# Side-chain choices in a minibinder against an Olleya lipocalin-like protein

The target was a lipocalin-like protein from Olleya.

Target sequence: MKYSFKLFFLLITSIALLSCNNNDDASNVNNTTTNPIIGDWLREDATDSFEYHIHFESENFGKIVTMVITEDNVISSANPFEWTIHNEILTIIDNEDFEHNTTVEYTDEGHLKIEGFSDLEFTKQ

Starting binder sequence: MTKKELLKKVFEFFKDNTKFDLNGKPLSEKFNKRLKKQIEKIVKEAGFDDYEVEVENVYGEEGDDPIVPKGSIQPLATLKKK

The two are predicted to dock like this:
Amino acid sequence: MKYSFKLFFLLITSIALLSCNNNDDASNVNNTTTNPIIGDWLREDATDSFEYHIHFESENFGKIVTMVITEDNVISSANPFEWTIHNEILTIIDNEDFEHNTTVEYTDEGHLKIEGFSDLEFTKQ
Amino acid sequence: MTKKELLKKVFEFFKDNTKFDLNGKPLSEKFNKRLKKQIEKIVKEAGFDDYEVEVENVYGEEGDDPIVPKGSIQPLATLKKK
């Protein structure tokens, strides 16, 4: 039963629309083993020409994606990492197997703080 | 559309479409060529025919970012004016 989700995984895009699906009530949930850290998080020092994103994906995969715009150019890179989280301890493992242990907190406004990783907060996109 | 709006749109497309294999390595040159062509289409449809698009895997250099691995190969997209 586990093989039929790839279509599901692949297609979600903009339209996600958010749209109102905010049935927050809901919970319905029916699929929620999803960790609240999953998603795209923008670091608070973003400007019109610089963005730093940390993106947590399902199945313990993530990527850091940056954007730098200079004059007439954009430069973007994506850097993969693996991660696990247990009781607010987020472990990030880079592709050289270096382990970085951090502590996760969420502010009242829902911003993500990753102590031991960044002094800057992140906002979910 | 302004130039900055185009560059940001290209970034968002790149962010949403980068992929890695099961070992965390960037996908093949063939994938990068496809991504490049998709970005070229975005740029052309926005009317910016004077830009050149590159998508390539680059060697990660040592940096200040605590989790940017040096020595790894990372996909990089660059949009430059001809």

All structures and outcomes described here were predicted by computation, not measured by experiment.

## 1. Mutant F14N

The binder with F14N was predicted to underperform the starting design, which served as the reference. Phe14, on the binder's first helix, had rested against target Val65, Ser76, Ser77 and Ala78. The mutant could not be placed reliably on the target, but small, polar asparagine probably covered this patch poorly.

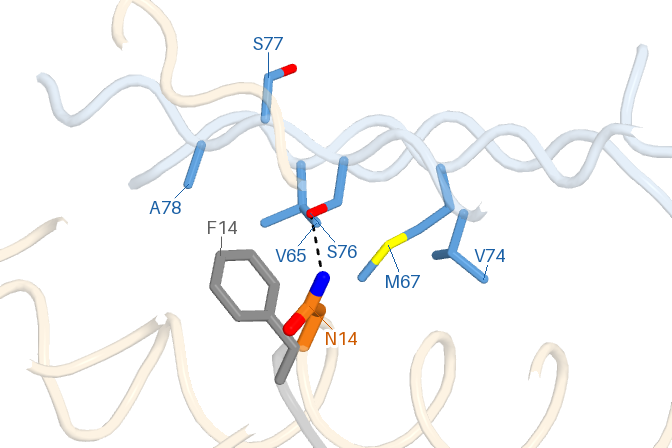
F14N near target Val65, Ser76, Ser77 and Ala78, with the old side chain gray, the new one orange and target residues blue. The close-ups each come from a single predicted structure, whose polar contacts are dashed; the text follows the consensus of the predictions, so the two can differ.

## 2. Mutant F11R

As for F11R, predicted binding ended up far worse. Phe11, on the same helix, had lain against target His53, Val65, Thr66, Met67 and Ser76. No dependable bound structure emerged, though burying a charge on this partly nonpolar surface was probably costly.

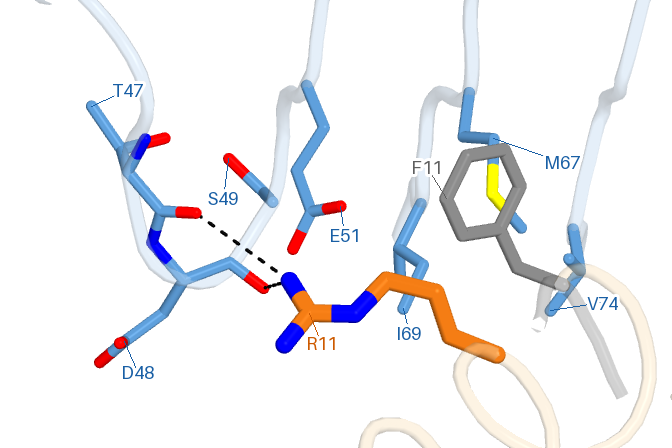
F11R near target Asp48, Glu51, Met67 and Ile69.

## 3. Mutant V10M

When V10M was assessed, the modelled binder underperformed the reference. Val10, on the first helix, had only grazed target Val74. With the mutant's placement uncertain, the contacts did not explain why the longer methionine fared worse.

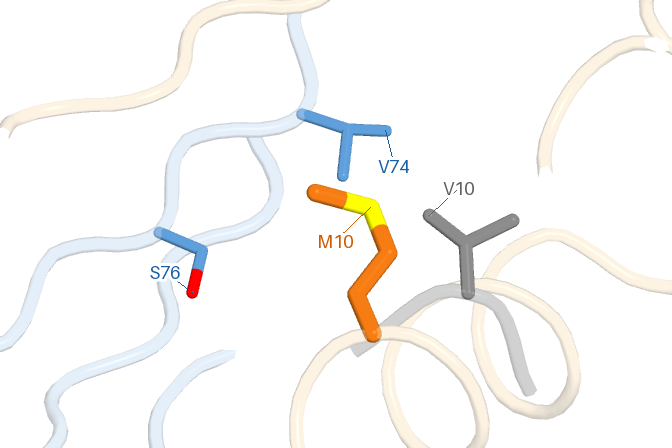
V10M near target Val74 and Ser76.

## 4. Mutant F11T

Consider F11T, which hurt predicted binding. Threonine was probably too short to span the surface from target His53 to Met67 as the binder's phenylalanine had, although the new complex was too uncertain to confirm this. The starting design remained the reference.

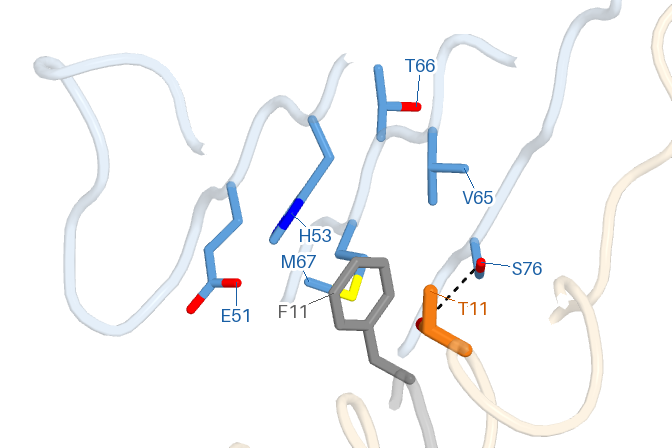
F11T near target His53, Val65, Met67 and Ser76.

## 5. Mutant L76Q

The binder with L76Q was predicted to outbind the reference by a wide margin. Leu76, on the binder's second strand, had touched target Ile75 and Ser77. Glutamine kept the Ile75 contact and hydrogen-bonded to Ser77, suggesting that a polar tip suited the serine hydroxyl.

The binder also shifted, which may have contributed. Its loop residue Ile67 reached target Phe81 and His100, its Pro66 gained a backbone hydrogen bond to His100, and its Pro69 left target Asn79. This mutant became the reference.

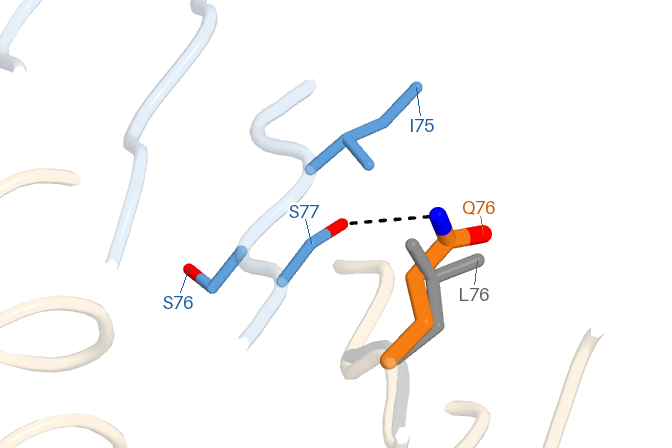
L76Q near target Ile75, Ser76 and Ser77.

## 6. Mutant Q76Y

As for Q76Y, computed binding ended up worse. Tyrosine still met target Ile75 and Ser77, and binder Leu7 gained contact with target Asn73, but the hydrogen bond to Ser77 disappeared. Leucine had lacked it too, which supported that bond as glutamine's advantage.

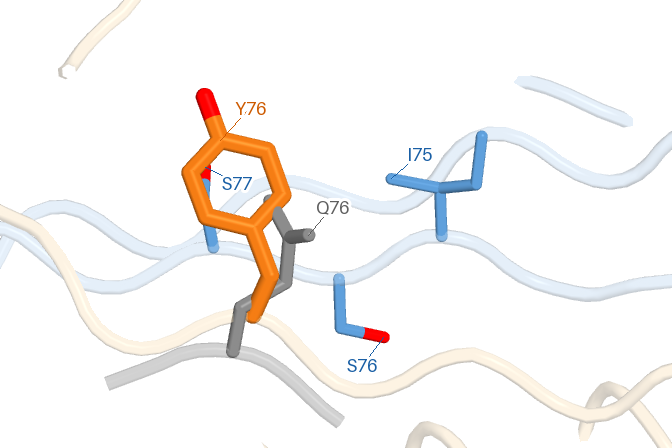
Q76Y near target Ile75, Ser76 and Ser77.

## 7. Mutant F14R

On assessment, F14R fell far below the reference in predicted binding. Arginine touched target Ser76 and hydrogen-bonded to its backbone, but gave up Val65, Ser77 and Ala78. Binder Lys8 and Phe11 lost packing with target Glu51 and Ser76, respectively, and binder Thr18 lost a backbone hydrogen bond to target Lys63. As with asparagine, a polar group seemed a poor substitute for the ring.

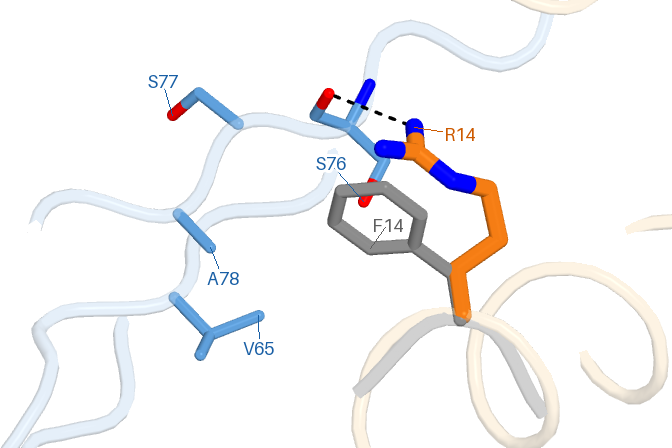
F14R near target Val65, Ser76, Ser77 and Ala78.

## 8. Mutant L79V

Take L79V, which helped predicted binding. Like leucine, valine on the binder's second strand paired backbone to backbone with target Val74 and nestled against it. Elsewhere, binder Leu7 gained contact with target Asn73. The unchanged local contacts did not explain the gain, but valine's preference for strands may have steadied the pairing. The reference now carried L76Q/L79V.

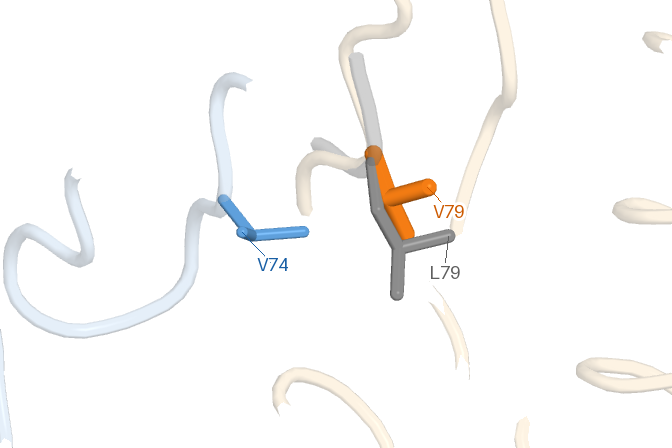
L79V near target Val74.

## 9. Mutant Q74V

The binder with Q74V was predicted to underperform the reference. Its second-strand Gln74 had both touched and hydrogen-bonded to target Asn79. Valine, lacking an amide, kept only the packing, which probably accounted for the decline. Binder Lys4 gained a hydrogen bond to target Ser49, while binder Lys8 lost packing with target Glu51.

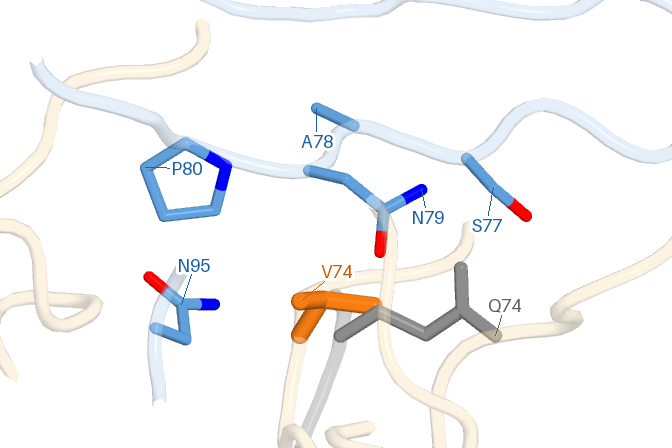
Q74V near target Ser77, Asn79 and Asn95.

## 10. Mutant G60V

With G60V, modelled binding ended up better. Gly60, on the binder's first strand, had made no lasting target contact, and valine only brushed target Asn79. However, binder Val68 now met target Ile64, and binder Ile73 gained a backbone hydrogen bond to target Asn95. Replacing flexible glycine may have helped indirectly by organizing the neighboring loop. The reference became G60V/L76Q/L79V.

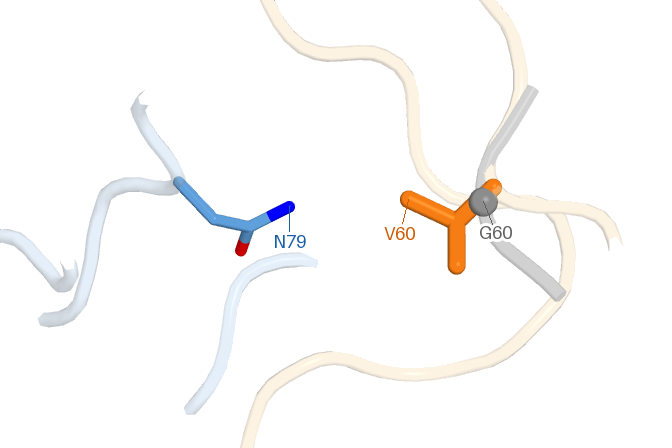
G60V near target Asn79.

## 11. Mutant P66Q

When P66Q was assessed, its predicted binding fell short of the reference. Pro66, in the binder's loop, had leaned on target Phe117, whereas glutamine found no steady partner. Binder Ile73 lost its bond to target Asn95, and binder Pro75 its packing with target Ala78. Proline's ring probably supplied both nonpolar contact and loop rigidity.

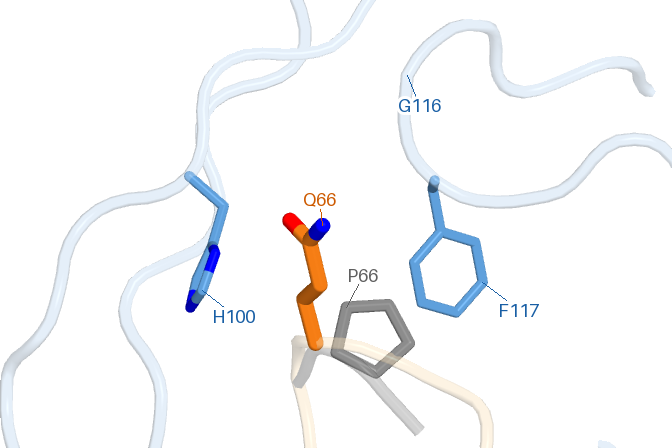
P66Q near target His100, Gly116 and Phe117.

## 12. Mutant I67Y

Consider I67Y, which weakened predicted binding. The binder's loop residue Ile67 had sat among target Ile64, Phe81, Ile92, His100 and Phe117. Tyrosine kept only the last two and hydrogen-bonded to the backbone of target Gly116. Binder Ser72 and Ile73 also lost contacts with target Asn95. The mostly hydrophobic pocket apparently suited a compact aliphatic group better than a long, polar-tipped ring.

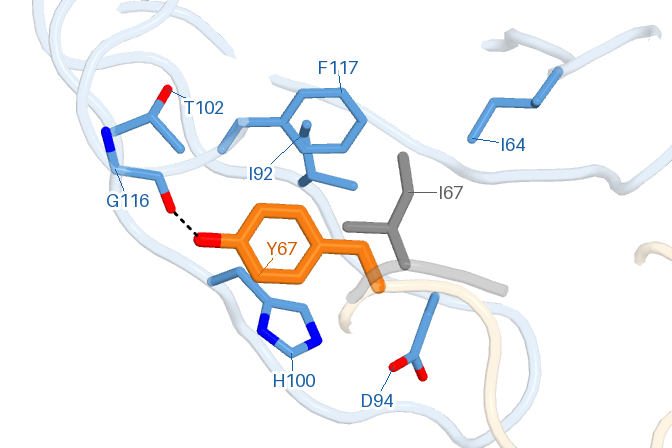
I67Y near target Ile64, Ile92, His100, Gly116 and Phe117.

## 13. Mutant S72L

The binder with S72L was computed to bind less well than the reference. Its second-strand Ser72 had hydrogen-bonded to target Asn79 and lain against Asn95 and Glu96. Leucine merely skimmed Glu96, and binder Ile73 lost its bond to Asn95. These polar surroundings seemed to favor a small hydroxyl side chain.

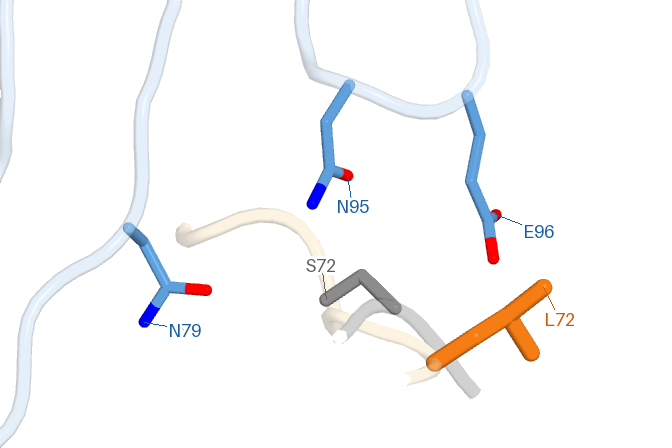
S72L near target Asn79, Asn95 and Glu96.

## 14. Mutant A77I

As for A77I, predicted binding ended up worse. Isoleucine preserved the second strand's backbone pairing with target Ser76 and added packing there. Binder Gln74 gained contact with target Ser77, while binder Lys8 lost packing with target Glu51. The contacts gave no clear explanation, though the extra bulk may have crowded the binder's helix.

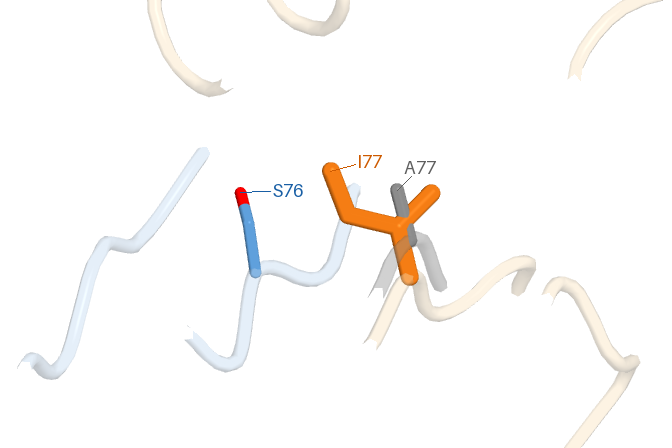
A77I near target Ser76.

## 15. Mutant K3E

On assessment, K3E underperformed the reference in the prediction. Lys3, on the first helix, had formed a salt bridge with target Asp72. Glutamate put two negative charges together, presumably turning attraction into repulsion. Binder Tyr51 also lost contact with Asp72, and binder Ile73 its bond to target Asn95.

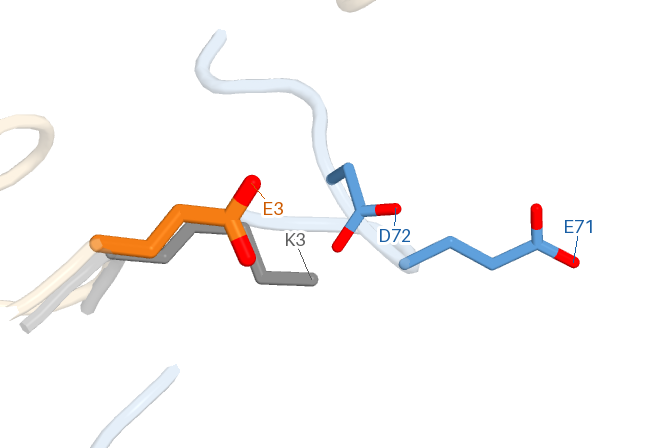
K3E near target Glu71 and Asp72.

## 16. Mutant F11T

Take F11T again, now in the G60V/L76Q/L79V reference, where it greatly hurt predicted binding. Threonine touched target Met67 and hydrogen-bonded to Ser76, but no longer reached His53, Val65 or Thr66. Binder Lys8 and Phe14 lost packing with target Glu51 and Val65, respectively. A like-charge contact between binder Glu12 and target Glu51 also vanished, but this relief apparently could not offset losing the ring.

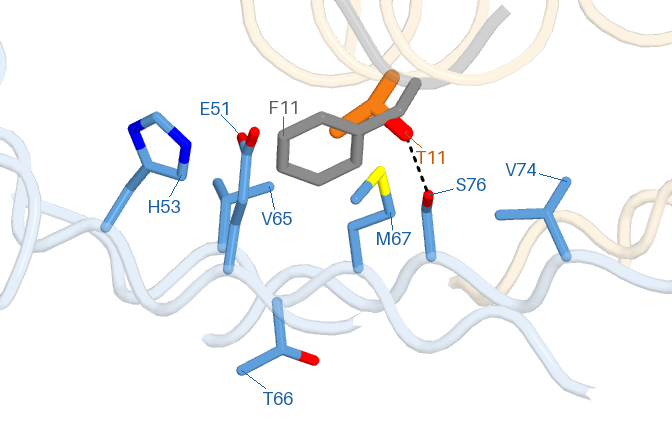
F11T near target Glu51, His53, Val65, Met67 and Ser76.

## What the target wants from a binder

The best design was G60V/L76Q/L79V, which had a confidently modelled interface and was predicted to bind far better than the start.

Final binder sequence: MTKKELLKKVFEFFKDNTKFDLNGKPLSEKFNKRLKKQIEKIVKEAGFDDYEVEVENVYVEEGDDPIVPKGSIQPQATVKKK

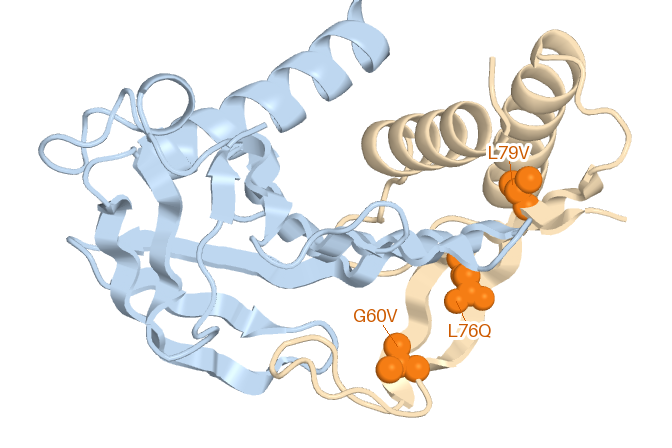
The final complex, with the target pale blue, the binder pale orange and the G60V/L76Q/L79V side chains as orange spheres.

On the binder's helix, the predictions favored aromatic Phe11 and Phe14 over the surface around target Val65, and a positive residue at position 3 beside target Asp72. In the binder's loop, they favored Pro66 against target Phe117 and Ile67 in the adjoining hydrophobic pocket, perhaps supported by binder Val60.

The binder's second strand paired with the backbone of target Val74, Ser76 and Ala78. Along it, the predictions favored compact Ala77 and Val79, together with hydrogen-bonding side chains: Ser72 and Gln74 for target Asn79, and Gln76 for target Ser77.

The predictions disfavored polar or charged replacements for the two helix phenylalanines, negative charge at binder position 3, larger residues at positions 10, 67 and 77, and hydrophobic replacements for the strand's hydrogen-bonding side chains. A new hydrogen bond from an edited side chain accompanied a gain when neighboring nonpolar packing survived, but not when that packing was sacrificed.